# A nanobody against the strand face of an archaeal Fe-S cluster protein

A glutamate projecting from a β-strand marked this site on an archaeal Fe-S cluster protein, with a leucine on a nearby strand, a histidine in a loop and a lysine in a helix. All structures and outcomes described here are predictions from a structural model, plausible but untested by experiment.

Target sequence: MNSHDMYQEHVLDHFAHPRNKEHVKNANALASNVNPLCGDTIGIEIRVKEGVIKTIGFTGTGCAISQASASIITEFVKGKKISAVKRMTSDDVFDVIGVPVTNARKKCALLAFQTIRKALEGVV

Starting nanobody (VHH): QVQLVETGGGLVQPGGSLRLSCTASGFTVSDFFNTWYRQAPGKQRELVAVIYPEDGSTNYTDSVRGRFTISRDNTKNMVYLQMNSLKPEDTAVYYCNVNGGNSWGQGTQVTVSS

Predicted structure:
Amino acid sequence: MNSHDMYQEHVLDHFAHPRNKEHVKNANALASNVNPLCGDTIGIEIRVKEGVIKTIGFTGTGCAISQASASIITEFVKGKKISAVKRMTSDDVFDVIGVPVTNARKKCALLAFQTIRKALEGVV
Amino acid sequence: QVQLVETGGGLVQPGGSLRLSCTASGFTVSDFFNTWYRQAPGKQRELVAVIYPEDGSTNYTDSVRGRFTISRDNTKNMVYLQMNSLKPEDTAVYYCNVNGGNSWGQGTQVTVSS
């Protein structure tokens, strides 16, 4: 099994079995986005305590890459400091997702992360 | 450019009611999260209520559940917060927010005092 096949299995698993696809009780940071070109939607709900992401969830609809990315990224950032998440780059996100992302699919792959960052803008 | 204007605040006695309104321009409220936050003096801004796009389901912070109701009128592009059984601890500036982030209006003051 090569590394490409392992990454495809990871993405397919998160698409078929999304983690954190739920509303968050007592969330204190929220954001939503719509990609107008493809109609992908996402909502992000976070409970931050003492600068740490304690609970995170997502909702919405979209293509396989946007949904899998939402599942993967929300699982990855859970328990992290918001300062660390704010320092992440688009390349960090692509590395965490673990598959090559064409230029055409970069917006789908980044939708969840960009929405997480928007939600965290309101947190001091 | 998105503009948010909150109205309906005021002074009310404990046990009283107020209805807050949020006028939004520059986007369609039903496409996004619509939220109410509040900020008491010396405290962090906290989420109070959310109404979700499309299905109109709602959620609340525990301290207001059963007393406050968020709603939306899609034909008027407005969001509301009905506040019943008000307590002194509900005293705050209330802000509406759409789609999240750091775009805030001036807010509307709610004061609950005997």

Numbering runs sequentially along each chain rather than by an antibody scheme. At each step, a script made replacements in the nanobody's best design so far, the incumbent, and the variant was compared with it.

## CDR3 and the strands

Step 1 put leucine in place of both Tyr52 and Asn99. Tyr52, in CDR2, had rested against target His23 and hydrogen-bonded to Glu45, while Asn99, in CDR3, had made a backbone hydrogen bond with target Ser32. The variant was predicted to bind worse and was dropped. It had no reliable pose, perhaps because leucine's side chain cannot hydrogen-bond.

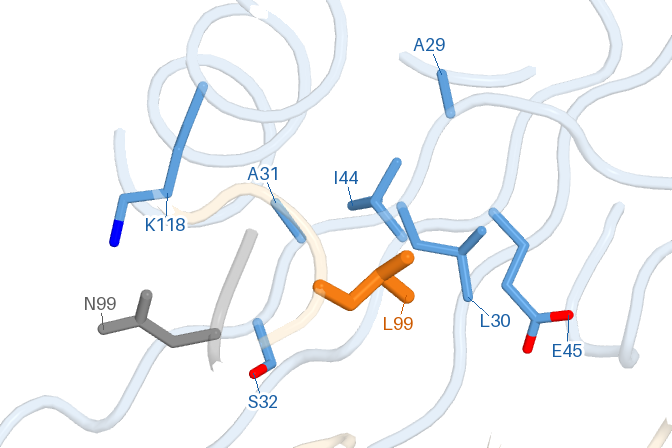
Leucine in place of Asn99, overlaid on the earlier pose near target Ser32 and Lys118, with the old side chain gray, the new one orange and target residues blue. Dashes in these pictures mark polar contacts in a single prediction; the text follows the consensus of the predictions, so the two can differ.

Step 2 tried serine in place of Asn99 and glutamine in place of Val50, a CDR2 residue lying against target Leu30. The modelled interaction got weaker, and the starting design stayed. Docking was uncertain, though a polar amide may have been a poor partner for the leucine.

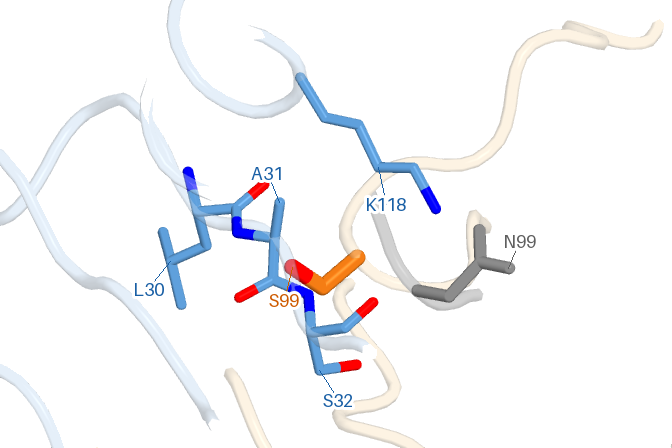
Serine in place of Asn99, overlaid on the earlier pose near target Ser32 and Lys118.

Step 3 introduced valine in place of Phe33, tyrosine in place of Asn99 and isoleucine in place of Asn102, which had touched target Glu121. Phe33, in CDR1, had covered target Leu30, Ala31, Ser32, Gly43 and Glu45. Predicted binding was worse, so none was kept. No dependable pose emerged; valine was probably too small to span that patch.

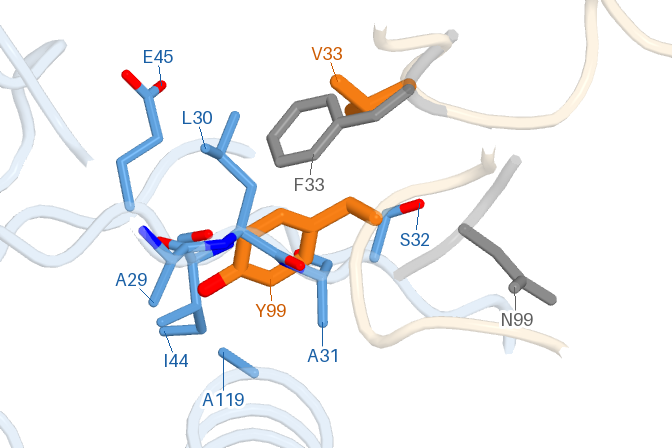
Valine in place of Phe33 and tyrosine in place of Asn99, overlaid on the earlier pose near target Leu30, Ser32 and Glu45.

Step 4 combined histidine in place of Phe33, glutamine in place of Asn99 and leucine in place of Gly100, which had grazed target Leu30, Ala31 and Lys118. This too was predicted to bind worse and was discarded. The pose was unresolved, so even these fairly conservative replacements at 33 and 99 could not be judged separately.

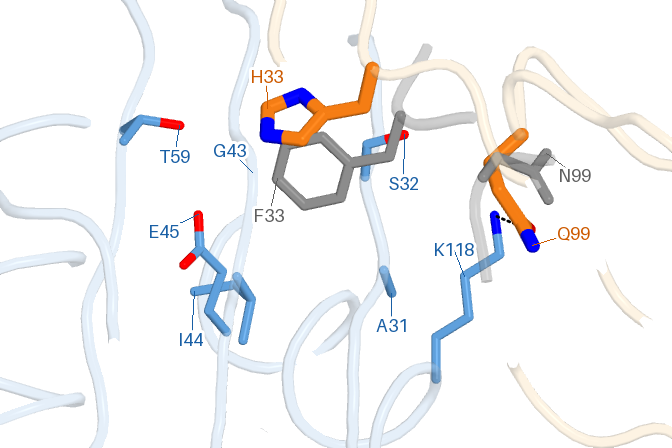
Histidine in place of Phe33 and glutamine in place of Asn99, with target Ser32, Glu45 and Lys118.

## The rim of the site

Step 5 placed glutamine alone in place of Phe32, a CDR1 residue that had leaned on target Val34. The modelled interaction got stronger, and the variant became the incumbent. Gln32 only brushed target Ser32, while the Val50 contact with target Leu30 and the Tyr52 hydrogen bond to Glu45 disappeared. These contacts did not explain the gain.

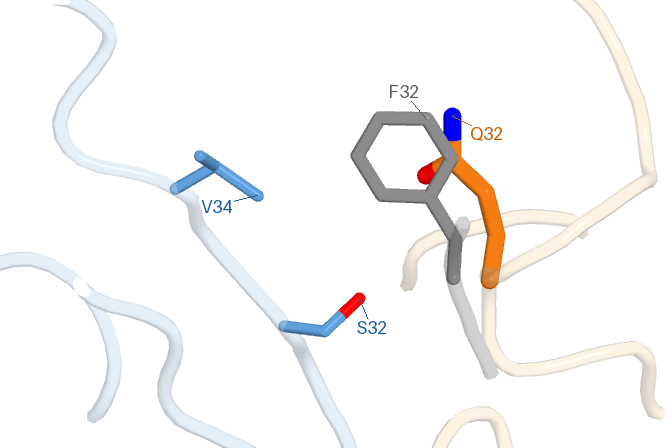
Glutamine in place of Phe32, with target Ser32 and Val34.

Step 6 tested aspartate in place of Glu54, which had hydrogen-bonded to target His23, and proline in place of Gly101, whose backbone had bonded to that of target Lys118. The pair was predicted to bind worse and was set aside. With no trustworthy pose, the cause remained unclear.

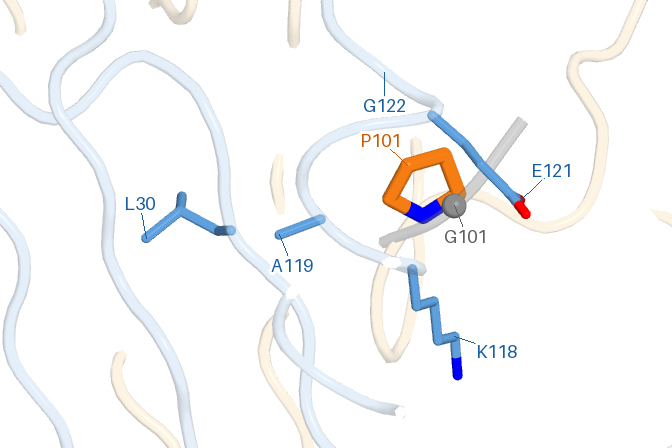
Proline in place of Gly101, with target Leu30, Lys118 and Glu121.

Step 7 brought isoleucine in place of Phe33, histidine in place of Tyr52 and lysine in place of Asn102. The old residues had touched the target's strand patch, His23 and Glu121, respectively. Predicted binding was far worse, and the incumbent stood. The model could not place the variant securely, plausibly because two large rings had given way to smaller side chains.

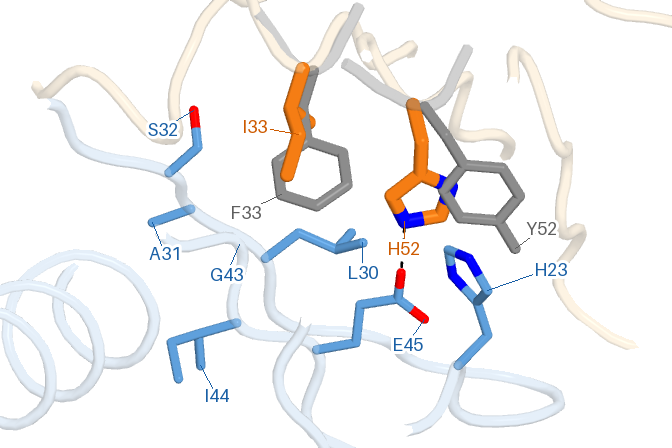
Isoleucine in place of Phe33 and histidine in place of Tyr52, with target His23, Leu30 and Glu45.

Step 8 had only leucine in place of Asn59, a CDR2 residue without steady target contact. The modelled interaction got much weaker, and the replacement was rejected. The pose became uncertain, for no reason evident in the contacts.

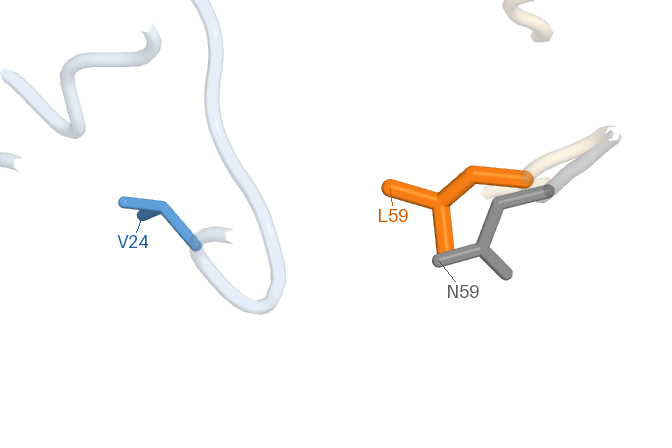
Leucine in place of Asn59, overlaid on the earlier pose near target Val24.

## Around Ser32, Glu45 and Lys118

Step 9 isolated glutamate in place of Asn99, which in this incumbent hydrogen-bonded to target Ser32 and Lys118. It was predicted to bind far worse and was dropped. No convincing pose formed, despite the chance to pair with the lysine. Together with the earlier variants, this suggested a need for asparagine's particular length and its ability to both donate and accept hydrogen bonds.

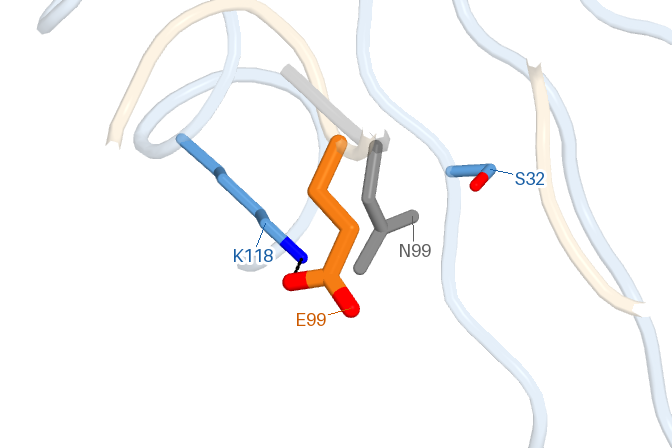
Glutamate in place of Asn99, with target Ser32 and Lys118.

Step 10 used tyrosine in place of Phe33, arginine in place of Tyr52 and aspartate in place of Glu54. The first had covered the strand patch, and the others had contacted target His23. The variant was predicted to bind better and took over as incumbent. Tyr33 kept the packing and added a hydrogen bond to target Glu45, with which Arg52 formed a salt bridge. Asp54 retained the His23 bond and touched target Thr59. The binder's Thr35 also met target Leu30, although Asn99 lost a bond to Lys118. Giving the glutamate two partners probably helped, but no replacement was tested alone.

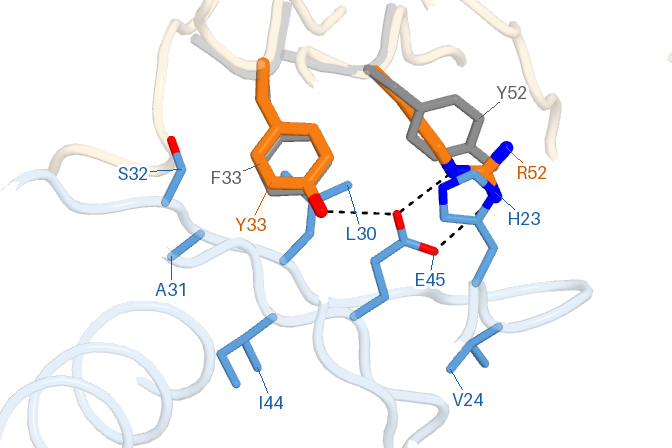
Tyrosine in place of Phe33 and arginine in place of Tyr52, with target His23, Leu30 and Glu45.

Step 11 set threonine in place of Gln32, serine in place of Asp54 and leucine in place of Asn99. Gln32 had skimmed target Ser32, Asp54 had bonded to His23, and Asn99 had paired with the Ser32 backbone. The modelled interaction weakened sharply, so the incumbent remained. There was no firm pose, and losing Asn99 was again a likely contributor.

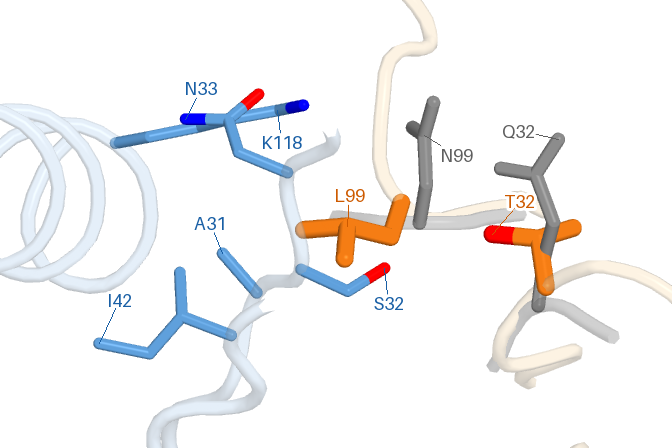
Leucine in place of Asn99 and threonine in place of Gln32, overlaid on the earlier pose near target Ser32 and Lys118.

Step 12 repeated threonine in place of Gln32, now with leucine in place of Asn34, which had no steady contact, and proline in place of Gly101, which had grazed target Lys118. Predicted binding was better, and all three were carried forward. Thr32 hydrogen-bonded to target Ser32, though Asn99 lost its backbone bond there. Pro101 lightly met target Leu30, Lys118, Ala119 and Glu121, while Leu34 made no steady contact. The new hydroxyl bond may have helped; proline's role was uncertain, given step 6.

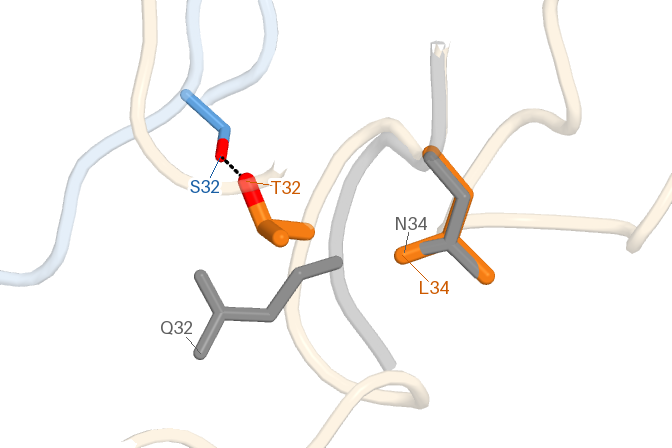
Threonine in place of Gln32 and leucine in place of Asn34, with target Ser32.

Step 13 tried glycine in place of Tyr33, the ring bonded to target Glu45, and aspartate in place of Ser57, which had brushed target His23. The variant was predicted to bind far worse and was abandoned. It found no reliable pose, probably because glycine left the strand patch uncovered.

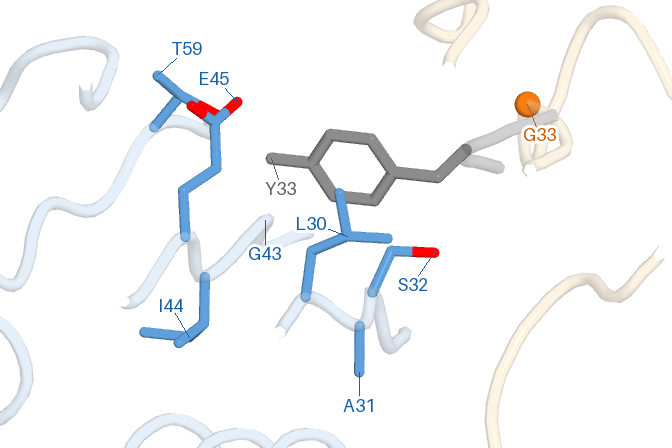
Glycine in place of Tyr33, overlaid on the earlier pose near target Leu30, Gly43 and Glu45.

## CDR2 and the His23 loop

Step 14 joined isoleucine in place of Arg52, glycine in place of Asp55 and aspartate in place of Asn102. Arg52 had held the salt bridge, Asp55 had grazed target His23, and Asn102 had lain near Lys118 and Glu121. The modelled interaction got much weaker, leaving the incumbent unchanged. The pose was indeterminate, but isoleucine could not have supplied a charge to pair with target Glu45.

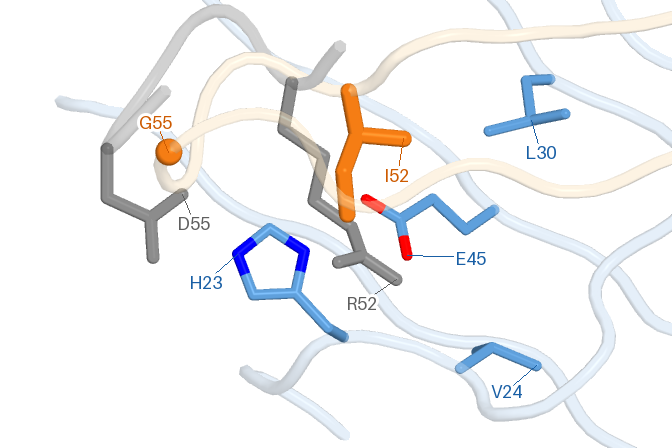
Isoleucine in place of Arg52 and glycine in place of Asp55, with target His23 and Glu45.

Step 15 put tyrosine in place of Val50 and proline in place of both Asp54 and Gly100. Val50 had rested on target Leu30, Asp54 had bonded to His23, and Gly100 had skimmed Leu30 and Lys118. Predicted binding was far worse, and the variant was discarded. Yet Tyr50 bonded to target Glu45, Pro100 met Ser32, and Arg52 and Asn99 gained hydrogen bonds. Pro54 made no steady contact, and Thr32 lost its bond to target Ser32. Those losses, or strain from the prolines, may have outweighed the additions.

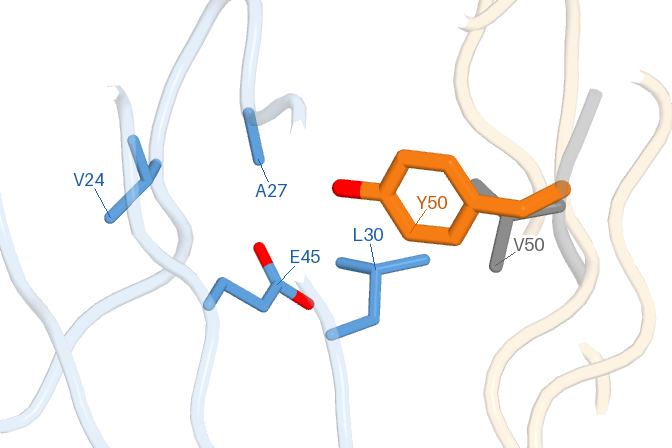
Tyrosine in place of Val50, with target Leu30 and Glu45.

Step 16 restored phenylalanine in place of Tyr33 and glycine in place of Pro101, and added leucine in place of Asp54. The old residues had engaged target Glu45, the Lys118 region and His23, respectively. The variant was predicted to bind worse and was not kept. Phe33 packed as before without the hydrogen bond, Leu54 merely grazed target Thr41 and Gly60, and Gly101 had no steady contact. The binder's Asp55 took over the His23 bond, but its Leu47 left target Leu30. The loss probably had several sources.

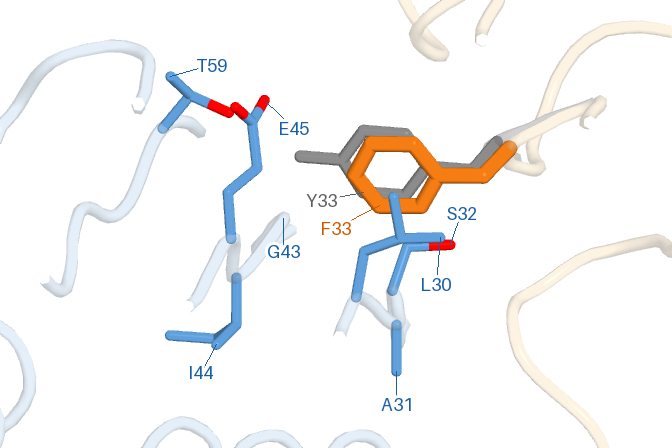
Phenylalanine in place of Tyr33, with target Leu30, Ser32 and Glu45.

Step 17 revisited leucine in place of Asn59, which now brushed target Val24 and Asn26, together with serine in place of Asn102, near target Lys118 and Glu121. The modelled interaction got stronger, making this the incumbent. Leu59 lay lightly along target Val24 to Ala27, Ser102 kept the same faint contacts, and Arg52 gained a hydrogen bond to the Val24 backbone. Since Leu59 had fared badly in step 8, its effect seemed to depend on the surrounding residues.

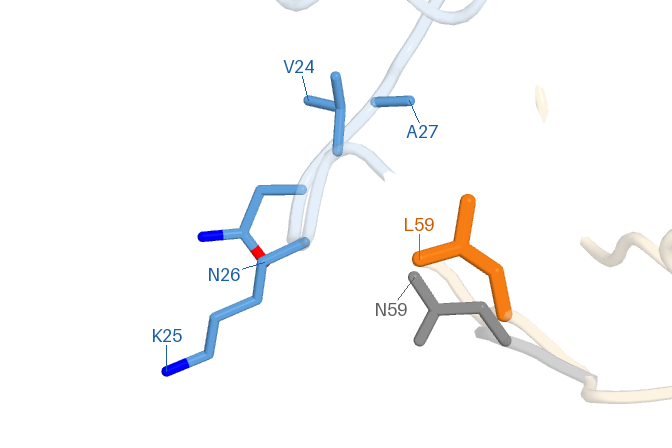
Leucine in place of Asn59, with target Val24, Lys25, Asn26 and Ala27.

Step 18 tested proline in place of Arg52, aspartate in place of Leu59 and valine in place of Ser102. Arg52 had engaged target His23, Val24 and Glu45, whereas the other two had made only light contacts. Predicted binding was far worse, and the incumbent was retained. No credible pose remained, most plausibly because proline could make none of arginine's polar bonds.

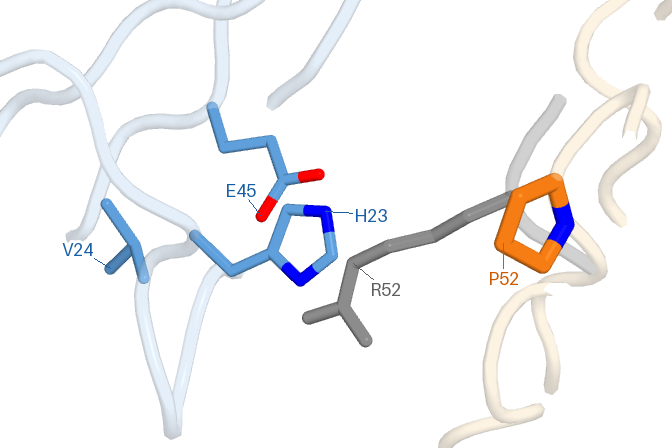
Proline in place of Arg52, overlaid on the earlier pose near target His23, Val24 and Glu45.

## The whole interface

The best design came from step 17. It had a confidently modelled interface and was predicted to bind far better than the start. It carried Thr32, Tyr33, Leu34, Arg52, Asp54, Leu59, Pro101 and Ser102, and its unchanged Asn99 again bonded to target Ser32 and Lys118.

Its sequence: QVQLVETGGGLVQPGGSLRLSCTASGFTVSDTYLTWYRQAPGKQRELVAVIRPDDGSTLYTDSVRGRFTISRDNTKNMVYLQMNSLKPEDTAVYYCNVNGPSSWGQGTQVTVSS

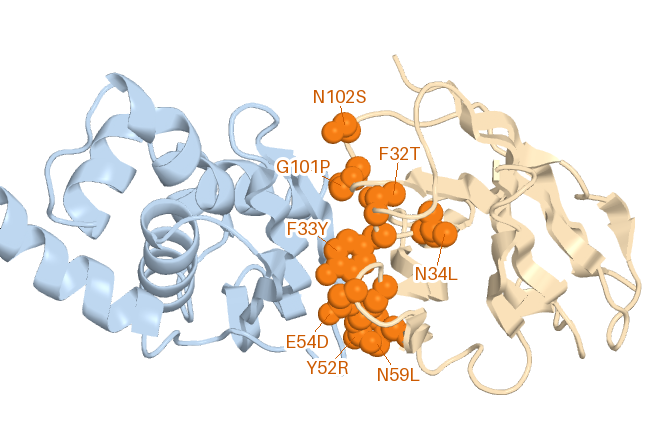
The final complex, with the target pale blue, the binder pale orange and side chains differing from the start as orange spheres.

## What the target wants from a binder

The predictions favored a large aromatic ring at binder position 33, across target Leu30 to Ser32 and Gly43, with tyrosine's hydroxyl reaching Glu45. They favored arginine at 52 to pair with that glutamate, and asparagine at 99 between target Ser32 and Lys118.

Around this core, the preferred design had short hydrogen-bonding side chains: threonine at 32 for target Ser32 and aspartate at 54 for His23. Nonpolar Leu47 and Val50 covered target Leu30, Pro101 rested on Lys118, and framework Gln44 met target Val124.

The predictions argued against replacing Asn99, shrinking the ring at 33, or putting a shorter side chain at 52. Most of this evidence came from combined replacements, and positions 59 and 101 showed that the same residue could accompany a predicted gain in one setting and a loss in another.